# Nanobody variants against a Strongyloidea PID domain-containing protein

The target is a PID domain-containing protein from Strongyloidea.

Target sequence: MDFTFSTCYLGDTKVRFFERFDSHNNVTHESYRSNEENVVDQIENAQIDGILPVEANELQKVNVRVSKHGVWISRNVDSTTVDRIPLVNIVFSLAYDDGFNKYNVAMVVKARQYEPEYKCHVFQCNSLREADEFLRKIDHLFDSVVDTIERREAEECEWVDV

Starting nanobody, numbered sequentially along the chain: QWQLVESGGGLVQAGGSLRLSCTASGFKVSKNNMAWYRQTAGNEREWVAFIFRMGLTDYAKSVKGRFTISRDNAKNTVYLQMNSLKPEDTAVYYCATYEGFTLDPDSAHWGQGTPVTVSS

In silico complex, binder last:
Amino acid sequence: MDFTFSTCYLGDTKVRFFERFDSHNNVTHESYRSNEENVVDQIENAQIDGILPVEANELQKVNVRVSKHGVWISRNVDSTTVDRIPLVNIVFSLAYDDGFNKYNVAMVVKARQYEPEYKCHVFQCNSLREADEFLRKIDHLFDSVVDTIERREAEECEWVDV
Amino acid sequence: QWQLVESGGGLVQAGGSLRLSCTASGFKVSKNNMAWYRQTAGNEREWVAFIFRMGLTDYAKSVKGRFTISRDNAKNTVYLQMNSLKPEDTAVYYCATYEGFTLDPDSAHWGQGTPVTVSS
């Protein structure tokens, strides 16, 4: 068991990135936007459209457990599972200032092999420090898993006696 | 310093194949998400393919089924196998990476590009 922390969960929404968008989320070449800007724009559009809340309430408190197996999100009030995310499916995570004294973490996952869209989980932290710690813990686990895989492959390639 | 060097571009007839290479230095391709982009004259770069550091891949709709991204971690190199090439695939192809899990606008590192021309 690696670590658990409490935060607020705004929900999830579908996102696309690596493409340009117009005012209706169609792909265009009007301007260059970073992957971060594209993800944040889509989250904010989802909030404008009423798909995601802007601010979490008490019923949206969650416990997040992070391990080498992935991320488990459970509701604080009754411990019911919101989602279980394999570590290998997490493709990007970012933090951003929501402009209302909250710091959100967007965790972008490839939910299904054949889906063209990604699922973006949005957590609402009370500070930049909390958001940065969340990102660092995920990145640290990724590095550990990659290092383990590469060590095993190097041992097999070298035909090392154990 | 992080560097990316693309190679393998050239002139090919429609229906043909090319394999692009992107050799990285200063970082490991196994620890970073890697991508191919392409750019035609007068346009911004468009995404082509992505390989995530855990091996998951994704492709632009226009190339899915024809292009395959892969990597060789021992050679610190990412490949783009391009099959069934069309004149519309004519572009300069760029290799790119982002540091860690952030999408910081300044985190992207780009190669210098390798030109591909597909004649009809």
């Amino acid at each position: 068991m690696d670590f658990t922390f409490s935060t607020c969960y705004l929900g999830d929404t579908k996102v696309r990135f690596f493409e340009r968008f117009d005012s209706h989320n169609n792909v265009t070449h009007e301007s260059y936007r970073s992957n971060e800007e594209n993800v944040v724009d889509q989250i904010e559009n989802a909030q404008i459209d009423g798909i995601l809340p802007v601010e979490a309430n008490e019923l949206q408190k969650v416990n997040v457990r992070v391990s080498k197996h992935g991320v488990w999100i459970s509701r604080n009030v009754d411990s019911t599972t919101v989602d279980r995310i394999p570590l290998v499916n997490i493709v990007f995570s970012l933090a951003y200032d929501d402009g209302f004294n909250k710091y959100n973490v967007a965790m972008v996952v490839k939910a299904r092999q054949y889906e063209p869209e990604y699922k973006c989980h949005v957590f609402q932290c009370n500070s930049l420090r909390e958001a940065d710690e969340f990102l660092r813990k995920i990145d640290h686990l990724f590095d550990s898993v990659v290092d383990t895989i590469e060590r095993r492959e190097a041992e097999e390639c070298e035909w090392v006696d154990v | 310093q992080w560097q990316l060097v693309e190679s393998g571009g050239g002139l090919v007839q429609a229906g043909g194949s090319l394999r692009l290479s992107c050799t990285a230095s200063g970082f490991k391709v196994s620890k970073n998400n890697m991508a191919w982009y392409r750019q035609t004259a007068g346009n911004e770069r468009e995404w082509v393919a992505f390989i995530f550091r855990m091996g998951l891949t994704d492709y632009a709709k226009s190339v899915k089924g024809r292009f395959t991204i892969s990597r060789d971690n021992a050679k610190n190199t990412v490949y783009l196998q391009m099959n069934s090439l069309k004149p519309e695939d004519t572009a300069v192809y760029y290799c790119a990476t982002y540091e860690g899990f952030t999408l910081d606008p300044d985190s992207a590192h780009w190669g210098q590009g390798t030109p591909v021309t597909v004649s009809s």

All structures and effects on binding described here are computed predictions, not laboratory measurements.

## Side chains of CDR1 and CDR2

If the binder's Ser30 is mutated to Val, the complex is predicted to form about as readily as before. This CDR1 serine hydrogen-bonds to target Glu150, whereas valine, lacking a hydroxyl, rests against target Val146. The nonpolar contact may offset the lost bond and other losses at target Val91 and Tyr118. The starting sequence remains the parent, the best design so far and the basis for the next.

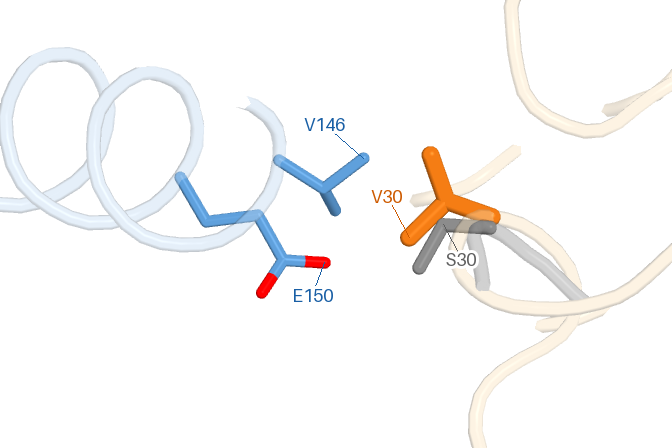
Ser30 to Val, with the old side chain in gray, the new one in orange, and target Val146 and Glu150 in blue. These views use one predicted model apiece and draw its polar contacts as dashes; the text counts only contacts that most of the models share.

Should the binder carry Leu56 to Arg in CDR2, its predicted affinity holds roughly steady. Leucine lies against target Lys110. Arginine keeps that contact, reaches target Val91, and hydrogen-bonds to target Asn89 and the backbone of Lys110 and Ala111. However, binder Asp58 loses its salt bridge to target Lys110, which may cancel the gains. Leu56 stays.

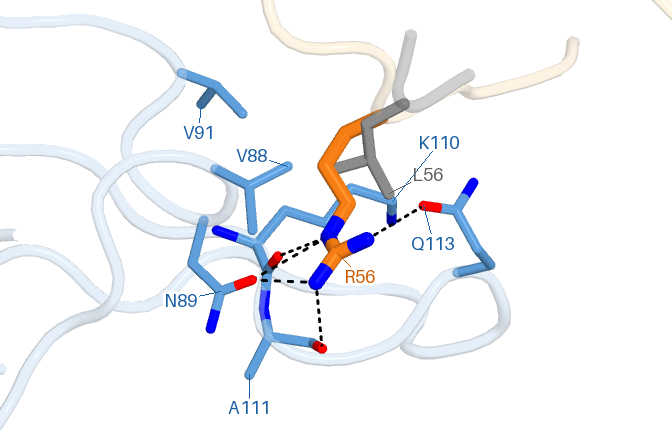
Leu56 to Arg, with target Asn89, Val91, Lys110 and Ala111.

## The surface around target Val91 and Phe142

The design combining Asn33 to Tyr in CDR1 with Phe101 to Leu in CDR3 is modelled to be about as good a binder as the parent. Tyrosine preserves asparagine's hydrogen bond to the backbone of target Val91. Phe101 spans target residues Ile90 to Ser93, Ile138, Asp139 and Phe142, while leucine retains only Asp139. The ring's broad contact therefore seems dispensable, unless tyrosine compensates. Neither mutation is kept.

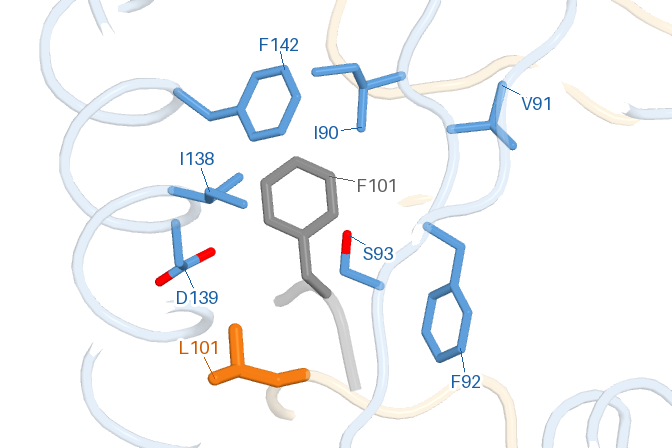
Phe101 to Leu, with target Val91, Phe92, Asp139 and Phe142.

With Met54 to Trp in CDR2 and Leu103 to Arg in CDR3, the nanobody is expected to bind far more weakly than the parent. Met54 sits against target Val88, Phe142 and Val145, and Leu103 against target Asn35 and Phe92, with a backbone hydrogen bond to Glu36. The variant cannot be placed reliably, so its contacts are unknown. Excess bulk at 54 or a charge in the partly nonpolar site at 103 could be responsible, and both are discarded.

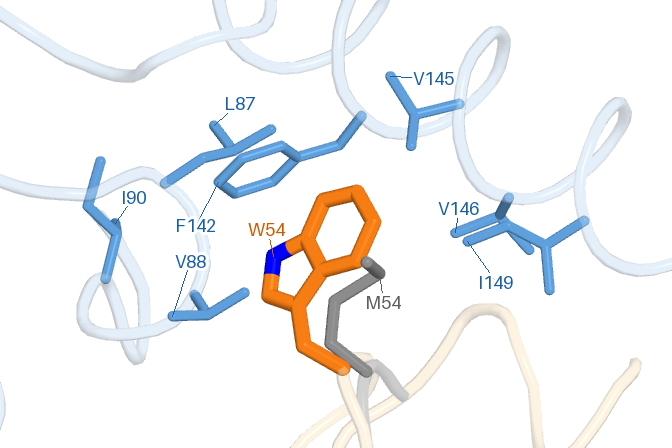
Met54 to Trp, with target Val88, Phe142 and Val145.

Under Asn33 to Arg, the computed interface becomes weaker. Asparagine hydrogen-bonds to the backbone of target Val91, but the arginine design has no dependable structure for comparison. Since tyrosine is tolerated here alongside Leu101, charge or flexibility seems a likelier cause than size alone. Asn33 is retained.

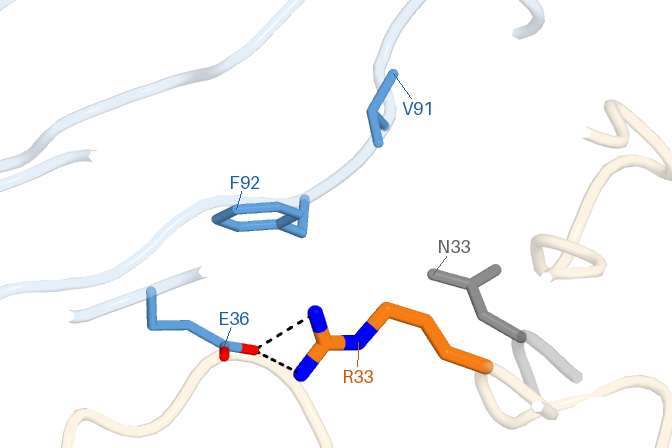
Asn33 to Arg, with target Glu36, Val91 and Phe92.

## Along the target's acidic helix

If Lys28 in CDR1 is mutated to Arg, the complex is predicted to form more readily. Lysine makes a salt bridge with target Glu150, whereas arginine, though also positive, only grazes it. The contacts do not explain the improvement. This design becomes the parent.

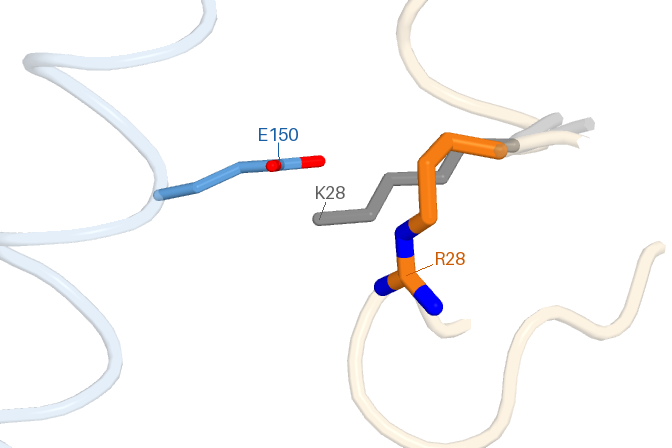
Lys28 to Arg, with target Glu150.

Should the binder carry Arg28 to Tyr and Phe101 to Met, its predicted affinity falls. Tyrosine, like arginine, has only marginal contact with target Glu150, but offers no complementary charge. Methionine keeps phenylalanine's contacts with target Phe92, Asp139 and Phe142 while losing Val91 and Ile138. The effects cannot be separated, and the parent stands.

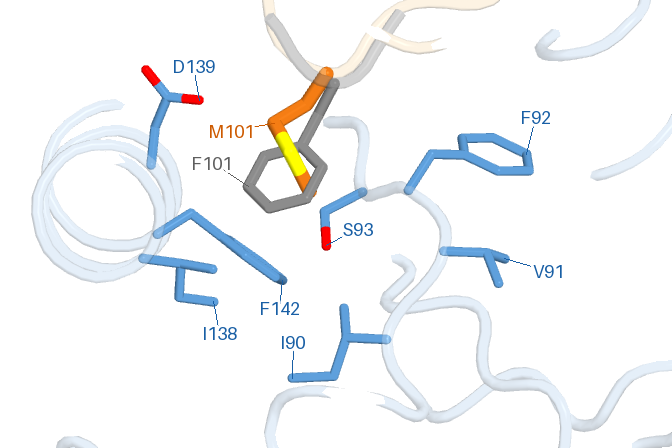
Phe101 to Met, with target Val91, Phe92, Ile138, Asp139 and Phe142.

The design with Ser30 to Asp and Lys31 to Glu is modelled to be a far worse binder than the parent. In the parent, these CDR1 residues make a hydrogen bond to target Glu150 and a salt bridge to target Asp147, respectively. The variant's position is uncertain, but repulsion between its new carboxylates and this acidic helix is a reasonable inference. Both mutations are dropped.

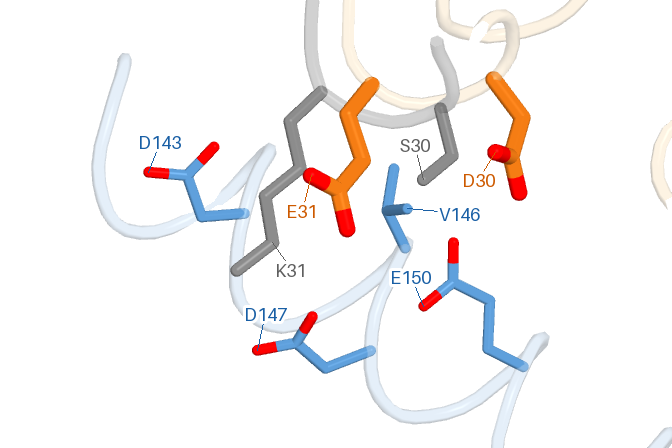
Ser30 to Asp and Lys31 to Glu, with target Asp143, Val146, Asp147 and Glu150.

## Aromatic residues of CDR2 and CDR3

With Phe52 to His in CDR2 and Phe101 to Tyr, the nanobody is expected to bind about as strongly as the parent. Phe52 touches target Phe18 and Val91. Histidine exchanges Phe18 for target Phe142 and uses its polar ring to hydrogen-bond to the backbone of target Ile90 and Val91. Tyr101 leaves target Val91 and adds Ser93 and Leu135. The whole binder shifts, gaining and losing contacts elsewhere with no clear net benefit, so the parent is unchanged.

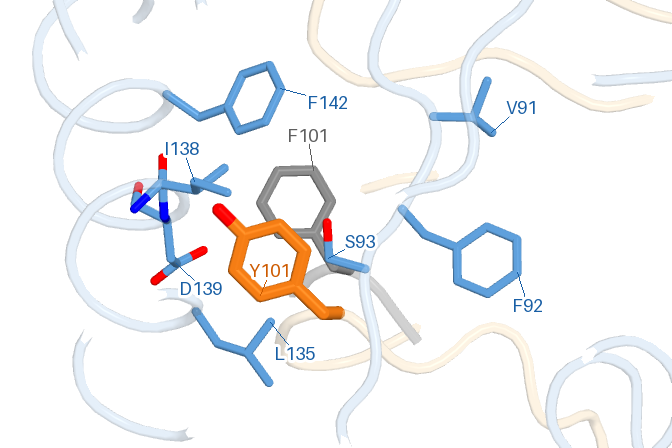
Phe101 to Tyr, with target Phe92, Ser93, Leu135 and Phe142.

Under Phe101 to Leu alone, the computed interface becomes neither appreciably stronger nor weaker. Leucine keeps target Phe142 but gives up Val91, Phe92, Ile138 and Asp139, while binder Lys31 gains contact with target Val146. Position 101 apparently needs no aromatic ring, however extensive that ring's contacts look. The parent keeps Phe101.

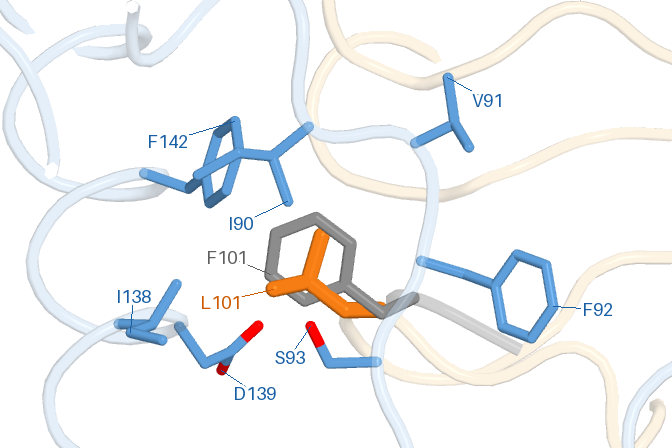
Phe101 to Leu, with target Val91, Phe92, Ile138, Asp139 and Phe142.

If the binder undergoes both Phe50 to Val in CDR2 and Phe101 to Leu, the complex is predicted to form far more readily. Valine meets target Phe18 just as Phe50 does, and Leu101 trades the ring's broad packing for light contact with target Phe92, Ser93 and Asp139. Meanwhile, binder framework residue Lys61 gains hydrogen bonds with target Glu19 and Asn25 and lies against Val27.

Because Leu101 alone is neutral in the same parent, the gain depends on Val50, although it may require the pair. Perhaps the smaller side chain lets the framework settle against the target's loop. This design becomes the parent.

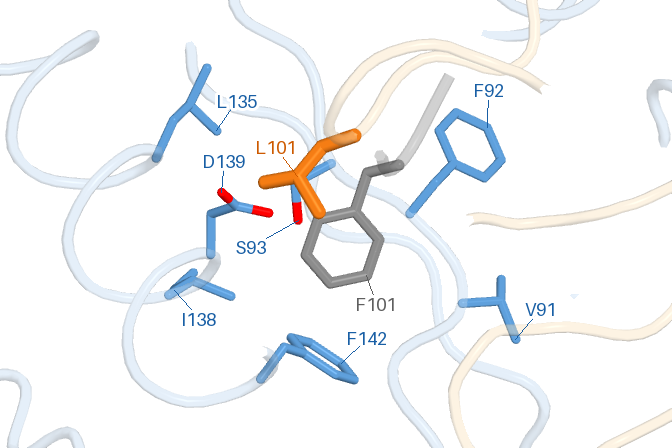
Phe101 to Leu, with target Phe92, Ser93, Asp139 and Phe142.

## Contacts near target Glu36 and Asp139

Should the binder carry Thr102 to Ser in CDR3, its predicted affinity stays about level. Threonine scarcely reaches target Glu36, while serine hydrogen-bonds to it. Such a bond may gain little because both partners could otherwise bond to water. Thr102 stays.

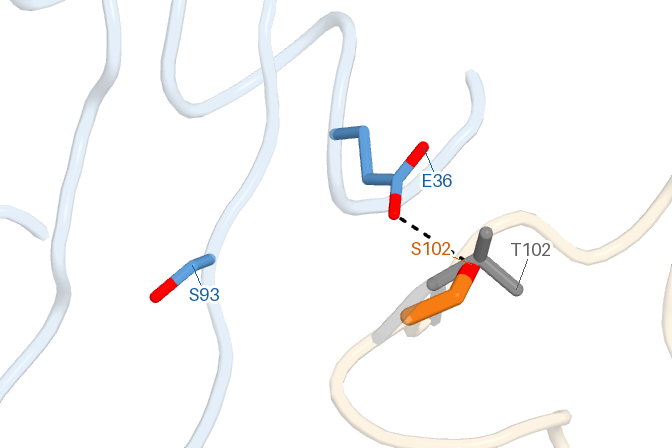
Thr102 to Ser, with target Glu36 and Ser93.

The design with Arg53 to Ile in CDR2 and Leu103 to Ile is modelled to be a better binder than the parent. Ile53 keeps arginine's contact with target Phe142 but forfeits its salt bridges to Asp139 and Asp143, and binder Lys31 now pairs with the latter. Like leucine, Ile103 lies against target Phe17, Phe18 and Phe92. It keeps a backbone hydrogen bond to target Asn35 and adds packing there, but loses the bond to Glu36. The less flexible, branched side chains may fit these nonpolar surfaces well, though neither can be credited alone. Both pass into the new parent.

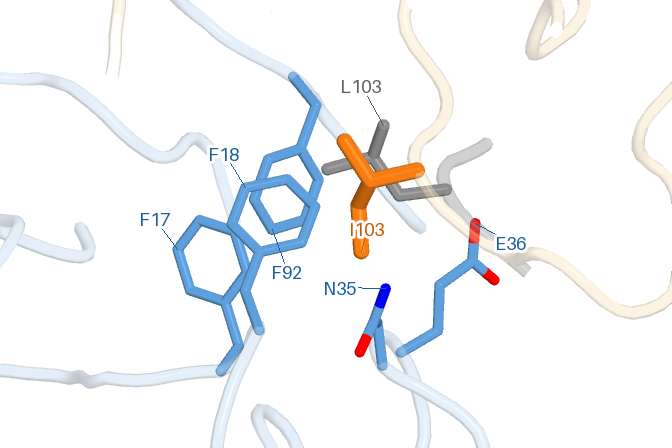
Leu103 to Ile, with target Phe17, Phe18, Asn35, Glu36 and Phe92.

## From the target's strand to Glu150

With Arg28 to His and Phe52 to Ile, the nanobody is expected to bind far more weakly. In this parent, Arg28 forms a salt bridge with target Glu150, and Phe52 contacts target Phe18, Val91 and Tyr118. No trustworthy arrangement emerges for the variant. The largely neutral histidine may lose the charge pairing, or isoleucine may fit poorly where a flat ring, Phe or His, is accepted. Neither mutation is kept.

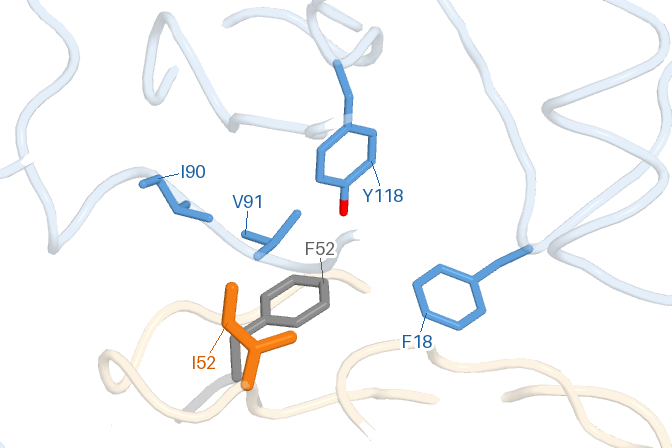
Phe52 to Ile, laid onto the parent's pose, with target Phe18, Ile90, Val91 and Tyr118.

Under Leu101 to Tyr and Thr102 to Asn, the computed interface becomes weaker. Tyrosine keeps leucine's contacts with target Phe92 and Phe142 and adds Val91, but loses a backbone-to-backbone hydrogen bond with target Ser93. Asparagine, like threonine, only brushes target Glu36. Binder Ile53 also parts from target Phe142. These losses may outweigh a new hydrogen bond from binder Glu44 to target Ser31, and either mutation could cause them. The parent stands.

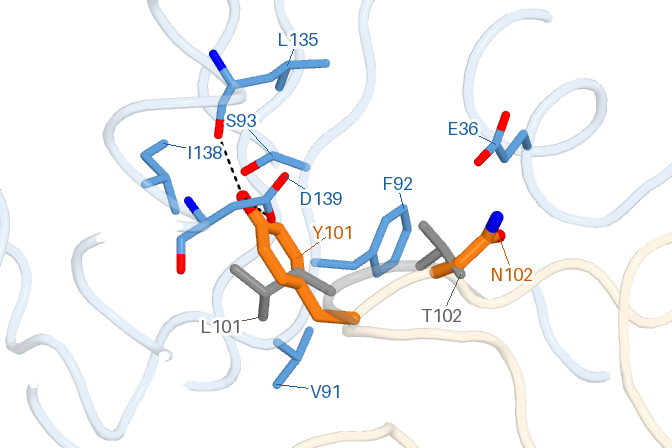
Leu101 to Tyr and Thr102 to Asn, with target Glu36, Val91, Phe92 and Ser93.

If Ser30 is mutated to Gly, the complex is predicted to form about as readily. Glycine loses the hydrogen bond to target Glu150 and makes only faint contact with it and Val146. As with valine, the result suggests that this bond contributes little. Ser30 is retained.

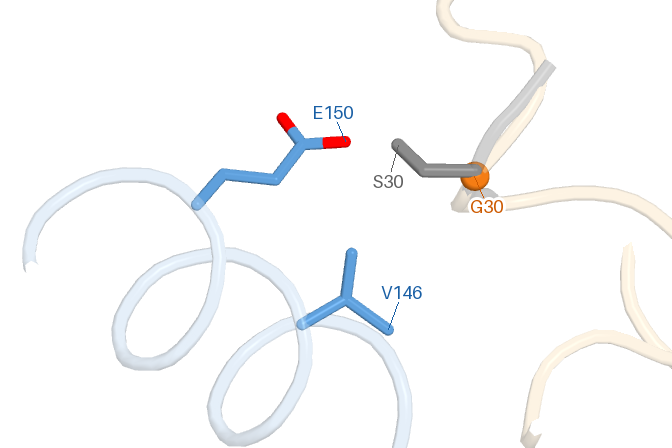
Ser30 to Gly, with target Val146 and Glu150.

## The whole interface

The best design carries Lys28 to Arg, Phe50 to Val, Arg53 to Ile, Phe101 to Leu and Leu103 to Ile. It is predicted to bind far better than the start, and its interface is modelled with confidence.

Final sequence: QWQLVESGGGLVQAGGSLRLSCTASGFRVSKNNMAWYRQTAGNEREWVAVIFIMGLTDYAKSVKGRFTISRDNAKNTVYLQMNSLKPEDTAVYYCATYEGLTIDPDSAHWGQGTPVTVSS

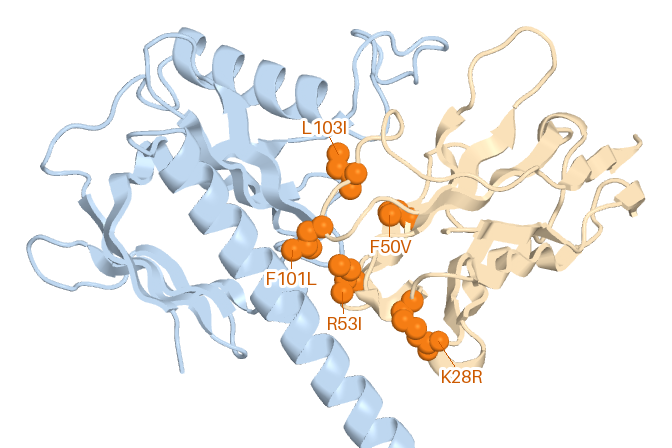
The final complex, with the target in pale blue, the binder in pale orange, and side chains that differ from the start as orange spheres.

The predictions favor positive binder residues, Arg28 and Lys31, facing target Asp143, Asp147 and Glu150. Against the nonpolar surface of target Phe18, Val91, Phe92 and Phe142, they favor a compact Val50 alongside Leu101, a ring at 52, Met54, and the pair Ile53 and Ile103. Hydrogen bonds from binder Asn33, Lys61 and the CDR3 backbone complete the interface, while positions 30, 56 and 102 allow some variation.

The predictions disfavor arginine at 33 and an acidic pair at 30 and 31. They also count against removing the charge at 28 and against Ile52, Trp54, Met101, Arg103 and Tyr101 with Asn102, although each of these is judged only within a double mutation.